Researcher: The target is an inhibitor I9 domain-containing protein from saccharomyceta: MTSSVYIVRFKEDATPADVYKIKKDLVDSGAEITHEYTLIKAVAVKLPDAEISTLETHPSVAQVEKDQEVKAY

The starting binder is an antibody Fv: VH: QVQLVQSGAEVKKPGSSVKVSCKTSGGSVAFHSTNWVRQAPGQGPEWMGRVGWLAITPNYAQKFQGRITITADKSTSTAYMELSSLTSEDTAIYYCARKNTETPDNALAYWGQGTLVTVSS VL: QSVLTQPPSASGTPGQRVTISCSGSSSNIGAYGVNWYQHLPGTAPKLLMSSNNNRPSGVPARFSGSKSGTSASLAISGLRSEDEADYYCASYDSSIYNDVFGGGTKLTVL

The predicted pose of the binder on its target:
Amino acid sequence: MTSSVYIVRFKEDATPADVYKIKKDLVDSGAEITHEYTLIKAVAVKLPDAEISTLETHPSVAQVEKDQEVKAY
Amino acid sequence: QVQLVQSGAEVKKPGSSVKVSCKTSGGSVAFHSTNWVRQAPGQGPEWMGRVGWLAITPNYAQKFQGRITITADKSTSTAYMELSSLTSEDTAIYYCARKNTETPDNALAYWGQGTLVTVSS
Amino acid sequence: QSVLTQPPSASGTPGQRVTISCSGSSSNIGAYGVNWYQHLPGTAPKLLMSSNNNRPSGVPARFSGSKSGTSASLAISGLRSEDEADYYCASYDSSIYNDVFGGGTKLTVL
């Protein structure tokens, strides 16, 4: 299973409680949050590519986009 | 309604391994983890580890690192906990448990019925 | 050795109020609060209290909880014989990335 980093943007109407819950759900479900975007409602997460459609079903998720793969070096 | 159903009791010899299953029914597993907690006679509960269902990523308590393996099978909604190199100190009831995702708390709201593992020679 | 500390036993007579203490640290109870479980022999643990003082549906109002700093307390007022059980506090601990439990308190109703 190939894992990639994805930018997960939360719904615009997500409350602070909704944001807390989606971050908790991601961590509890084994996803790795690699960055939190403090100016927008979004996180970067690492997860298997096969699970993107599942992640898109979360009620607080508006959009999931693959981060550009940039090889270190 | 969420239910966690575990495999039956086992009697094991020292040095062997045990694998306990925990099937989740009555709900989605997508954004959850299955936690494993054991309780030996006369002792408090002891968290052993968990597996997350989205990335199938285990986390283990340091005490069990090296002899515990926790896995999950999405097609059957079943998590497994395997503990190797058993001693009499591993005699306990083993539980799987998960949180209620409808609340923000971290409490383990749903528990399996428990699996008694007896280690004796 | 349990990460959270509870007295090993407590007792009371029917009708009395009993409290059970739980002591932790800033990395667990201080940051994440406490949950309480009631455990009757031969059954799975039952969630009794979450987030310090939230009583799940079906738990009698005579059970209450509180937290102060890194310590927590479960109180049982109007003690009844059916309250005789083991009681465990629990929390999340960020320093070890684990759920942690107390050693338990055996409550005897005299």

Where do they meet?

Modeller: Mainly around target D28, S29 and G30, where a helix runs into a loop, and on a neighbouring surface that includes L47, E51, T54 and L55. Every structure and binding effect here is a computer prediction, not a measurement. Binder residues are marked HC for heavy chain or LC for light chain, and numbered sequentially along each chain.

Researcher: What happens with HC S33N and HC W53Q together?

Modeller: HC S33, in CDR-H1, hydrogen-bonds to the backbone of target D28, while HC W53, in CDR-H2, pairs backbone to backbone with target S29. The mutant is a far poorer predicted binder, with no reliable pose. Either mutation might disturb the fit around the helix end.

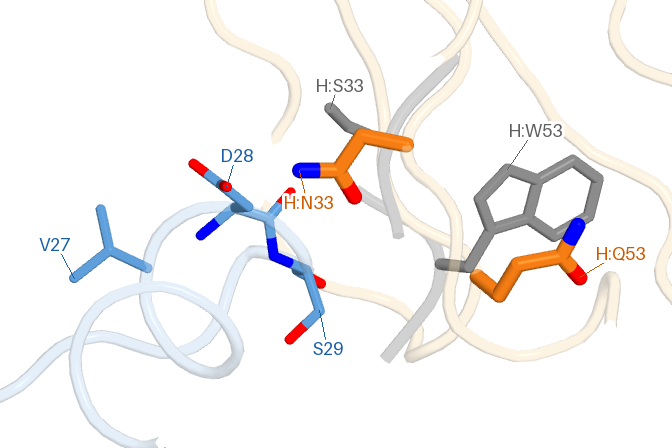
HC S33N and W53Q overlaid on the earlier pose near target D28 and S29, with old side chains gray, new ones orange and target residues blue. Dashes in these pictures mark polar contacts in a single prediction; some don't hold up in repeat predictions, and the text doesn't count them.

Researcher: And HC W53H alone?

Modeller: The tryptophan bonds to target S29 through its backbone. Replacing it is predicted to be very damaging, and the pose becomes uncertain. Histidine offers the same backbone groups, so that bond doesn't explain the result. Perhaps the larger ring supports the loop.

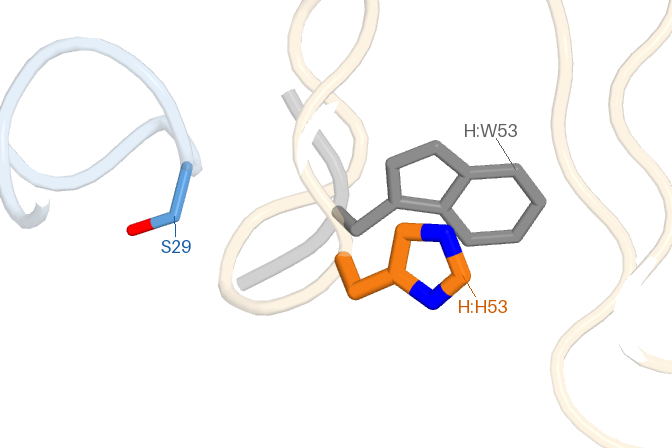
HC W53H beside target S29.

Researcher: What about HC L54R with HC K99I?

Modeller: HC L54, in CDR-H2, bonds to the backbone of target S29 and rests against S29, L47, E51 and T54. HC K99, in CDR-H3, forms a salt bridge with target D28. The pair is expected to hurt badly. No dependable pose emerges, but a charge in a partly nonpolar patch and a lost bridge are both plausible causes.

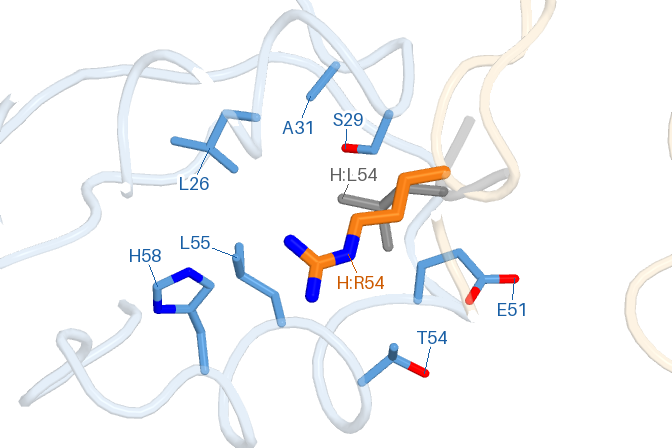
HC L54R overlaid on the earlier pose near target S29, E51 and T54.

Researcher: How does HC F31Y with HC T101E fare?

Modeller: HC F31, in CDR-H1, lies against target D25, T54, L55 and H58, while HC T101, in CDR-H3, grazes target K21 and D25. These mutations are predicted to weaken binding greatly, and the placement is unclear. The added hydroxyl may fit poorly, or target D25 may repel the glutamate.

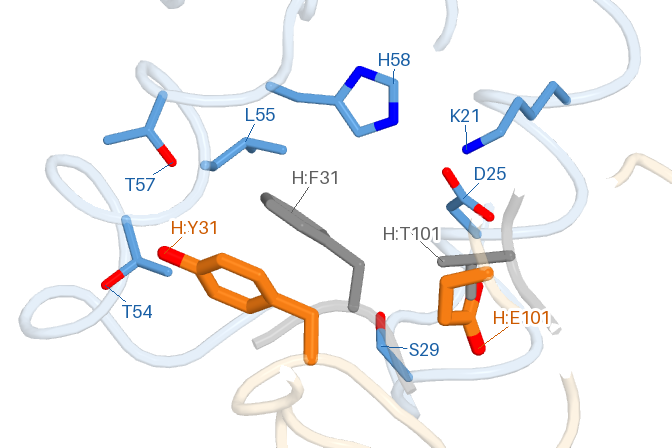
HC F31Y and T101E overlaid on the earlier pose near target K21, D25 and H58.

Researcher: And the methionine pair, HC F31M and HC L54M?

Modeller: Both original side chains meet target T54 and the surface around it. Predicted binding is much poorer, with no trustworthy pose. Hydrophobicity alone may not suffice, since flexible methionine has neither a flat ring nor a branch.

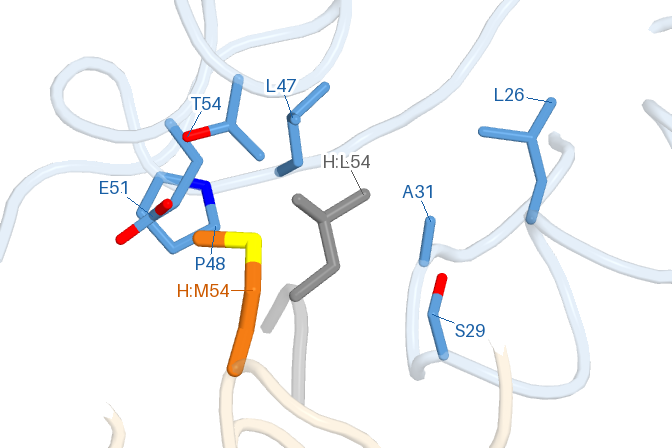
HC L54M overlaid on the earlier pose near target L47, E51 and T54.

Researcher: What of HC L54F with HC N106Q?

Modeller: The leucine sits against target L47 and T54, whereas HC N106, in CDR-H3, only brushes target Y20 and K24. This mutant is a poorer predicted binder, and its pose is unresolved. The ring may crowd the leucine's space, though the mutations' effects can't be separated.

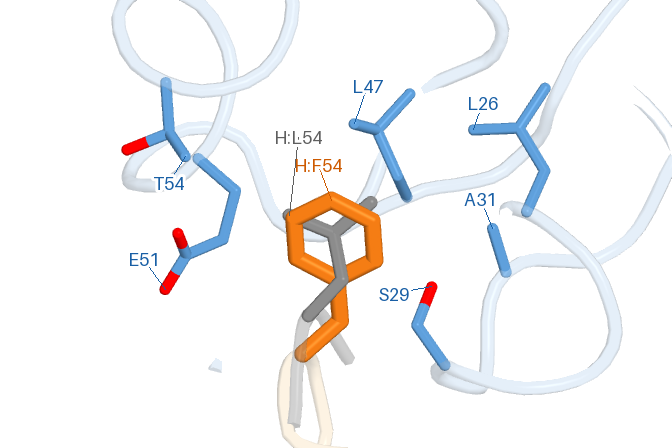
HC L54F among target S29, L47, E51 and T54.

Researcher: And HC T34S with HC A55F?

Modeller: HC T34, in CDR-H1, has no lasting target contact. HC A55, in CDR-H2, bonds to the backbone of target S29 and touches G30 and P48. The combination is predicted to be highly damaging. Without a credible pose, crowding by phenylalanine is only a guess, and the serine may contribute.

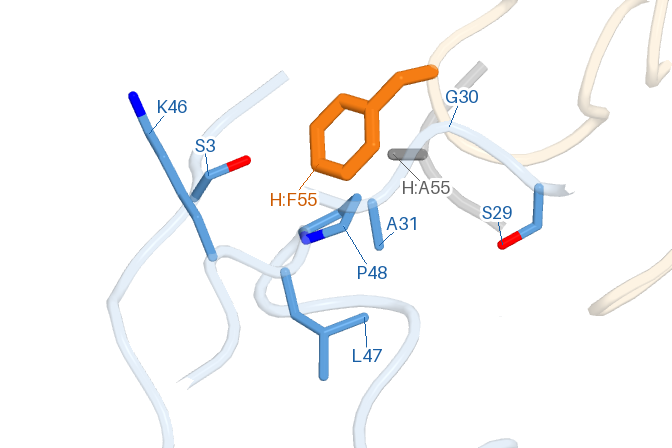
HC A55F near target G30, A31, L47 and P48.

Researcher: What does HC S33H do by itself?

Modeller: It replaces the serine that bonds to the backbone of target D28, and is expected to hurt severely. The binder finds no clear position. An imidazole is probably too bulky where a small hydroxyl approaches the target's main chain.

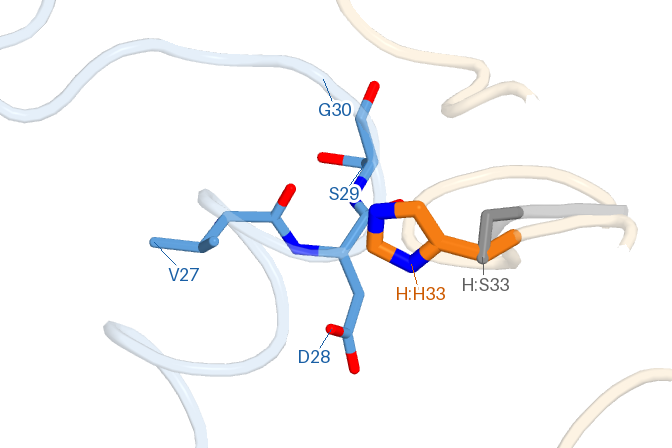
HC S33H overlaid on the earlier pose near target V27, D28 and S29.

Researcher: How about HC K99R with LC I96F?

Modeller: The lysine bridges to target D28, close to the like charge of target K24. LC I96, in CDR-L3, makes no persistent contact. The pair is predicted to be advantageous, and replaces the starting design as the current lead. Arginine bridges to target D25 as well as D28 and leans on K24, despite the positive charges of target K21 and K24. HC S33 also gains hydrogen bonds to target D28. LC F96 still doesn't engage, so the broad guanidinium group is the likelier cause, although no mutant isolates it.

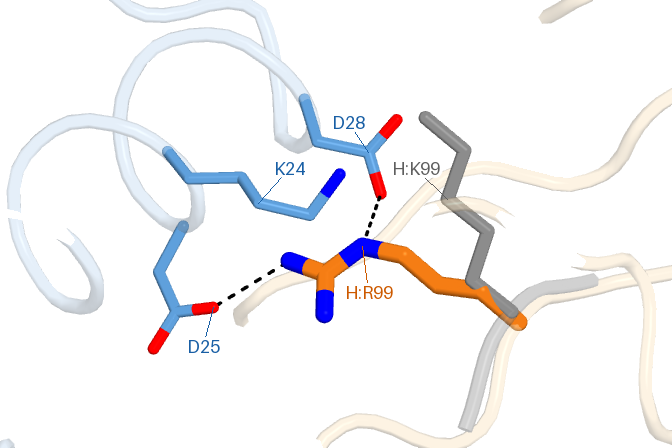
HC K99R with target K24, D25 and D28.

Researcher: On that background, what about HC H32T and HC P104A?

Modeller: HC H32, in CDR-H1, skims target D28 and S29, and HC P104, in CDR-H3, hardly reaches target Y20 and K24. Together the mutations are predicted to strengthen binding, and both join the current lead. Threonine hydrogen-bonds to target D28, and alanine settles against target Y20 and K21. A short donor may suit the carboxylate, and removing proline may let the loop sit closer. Either could account for the gain.

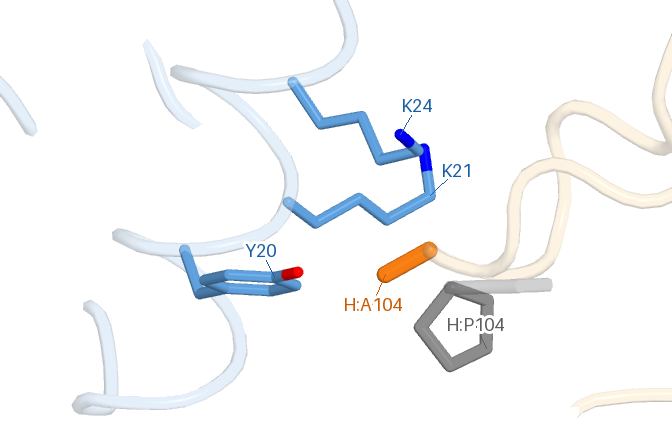
HC P104A beside target Y20, K21 and K24.

Researcher: And HC A55V?

Modeller: In the current lead, the alanine bonds to the backbone of target S29 and touches G30. The mutant is a better predicted binder, so valine is kept. It retains that bond and extends the packing to target A31, L47 and P48. HC R99 now presses against target D25, while HC T57 loses its hydrogen bond to the backbone of target G30. The added methyl groups seem to fill a shallow nonpolar hollow.

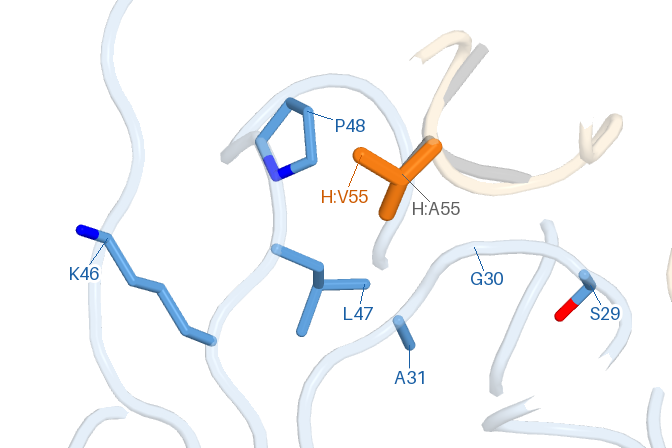
HC A55V among target G30, A31, L47 and P48.

Researcher: What do HC V55P and HC R99P do together?

Modeller: The valine holds that hollow and the bond to target S29, and the arginine bridges target D25 and D28. The prolines are predicted to weaken binding sharply. HC P55 only grazes target S29 and E51, HC P99 loses steady contact, and the binder shifts, moving HC F31 off target D25, T54 and L55 and onto P59. Proline has neither a backbone NH nor a charge, so both anchors probably suffer.

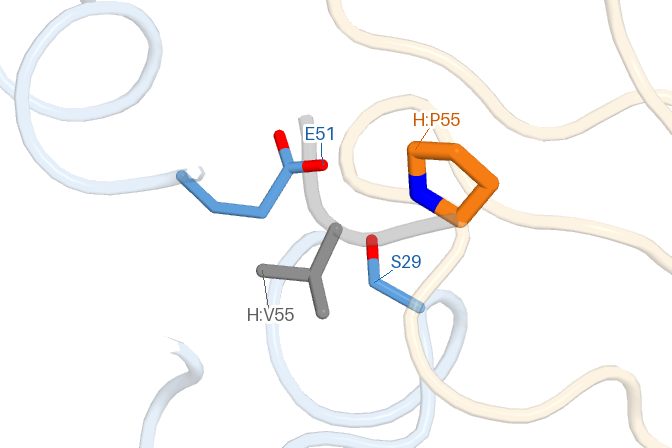
HC V55P near target S29 and E51, with the earlier binder overlaid on the new pose.

Researcher: What about HC T32K?

Modeller: The threonine hydrogen-bonds to target D28. Lysine is expected to hurt a great deal. It scarcely meets that aspartate, and HC R99 loses its packing and salt bridge with target D25. Even beside an acid, a long cation may fit poorly and unsettle the arginine already there.

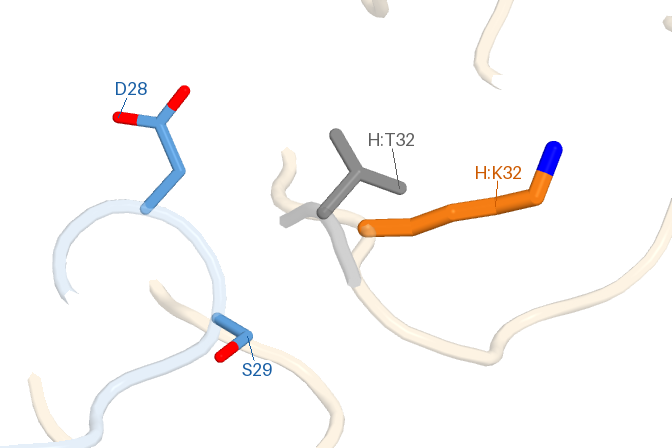
HC T32K beside target D28 and S29.

Researcher: And HC V55L?

Modeller: Valine contacts target G30, A31, L47 and P48. With leucine, the design is a much poorer predicted binder. The backbone bond to target S29 and most packing survive, but contact with target L47 goes. That hardly explains so large a drop, though valine's shorter, beta-branched shape may fit better.

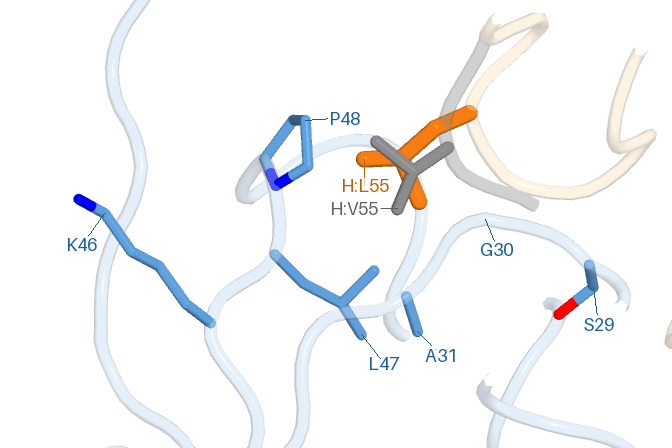
HC V55L among target G30, A31, L47 and P48.

Researcher: How does HC F31Y behave alongside HC S33K?

Modeller: The phenylalanine lies on target D25, T54, L55 and H58, and the serine hydrogen-bonds and nestles against target D28. This mutant is predicted to be severely damaging, with no convincing pose. Lysine is probably too long for the serine's place. Tyrosine appears only in paired mutations, so its own effect is unknown.

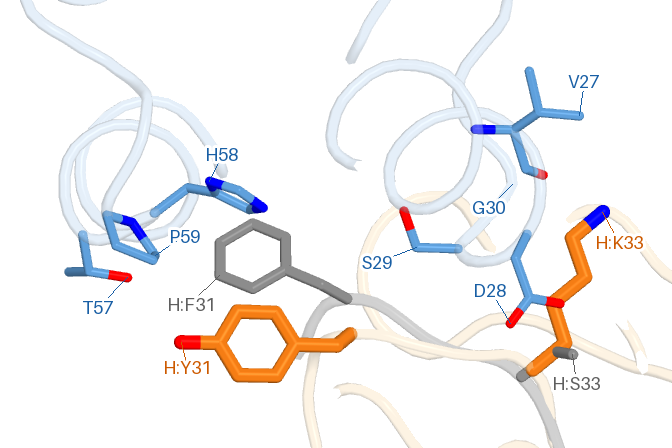
HC F31Y and S33K overlaid on the earlier pose near target D28, S29 and H58.

Researcher: What about HC A30V with HC F31G?

Modeller: HC A30, in CDR-H1, lightly touches target S29 and T54, next to the ring that spans target D25 to H58. The mutations are expected to hurt substantially. Valine merely brushes target T54, and glycine makes a backbone hydrogen bond to target S29 but loses the ring's packing. HC T32 and HC S33 lose side-chain hydrogen bonds to target D28, and HC R99 its packing against target D25. The ring may therefore help position its neighbours, although valine could share the blame.

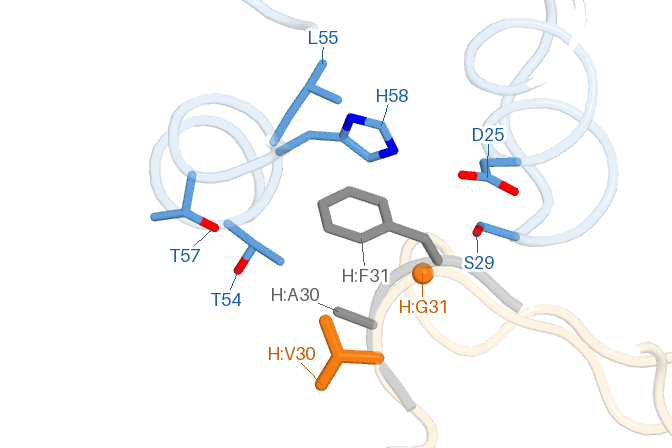
HC A30V and F31G near target D25, S29, T54 and H58.

Researcher: Which design comes out best overall?

Modeller: The one carrying HC H32T, A55V, K99R and P104A with LC I96F. It is a far better predicted binder than the start, and its interface is modelled with confidence: VH: QVQLVQSGAEVKKPGSSVKVSCKTSGGSVAFTSTNWVRQAPGQGPEWMGRVGWLVITPNYAQKFQGRITITADKSTSTAYMELSSLTSEDTAIYYCARRNTETADNALAYWGQGTLVTVSS VL: QSVLTQPPSASGTPGQRVTISCSGSSSNIGAYGVNWYQHLPGTAPKLLMSSNNNRPSGVPARFSGSKSGTSASLAISGLRSEDEADYYCASYDSSFYNDVFGGGTKLTVL

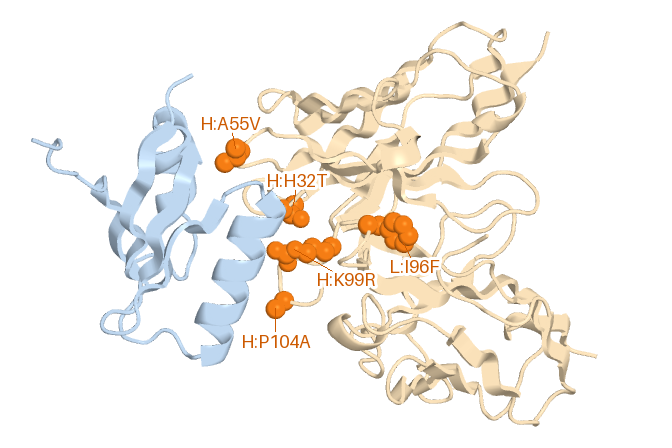
The final complex, with the target pale blue, the binder pale orange and side chains that differ from the start as orange spheres.

Researcher: So what does this target want from a binder?

Modeller: The predictions favor short hydroxyl side chains at HC 32 and 33 around target D28, and arginine at HC 99 bridging target D25 and D28. The backbone of HC 53 to 55 should pair with target S29, with tryptophan retained at HC 53. Packing favors closely fitted nonpolar shapes: phenylalanine at HC 31, leucine at HC 54 and valine at HC 55. At the edges, HC A104 meets target Y20 and K21, HC T101 makes a backbone hydrogen bond to target K21, and framework HC K74 bridges to target E51.

Single mutations argue against lysine at HC 32, histidine at HC 33 or 53, and leucine at HC 55. Paired ones suggest, less firmly, avoiding proline at HC 55 and 99 and leaving HC F31 and HC L54 unchanged.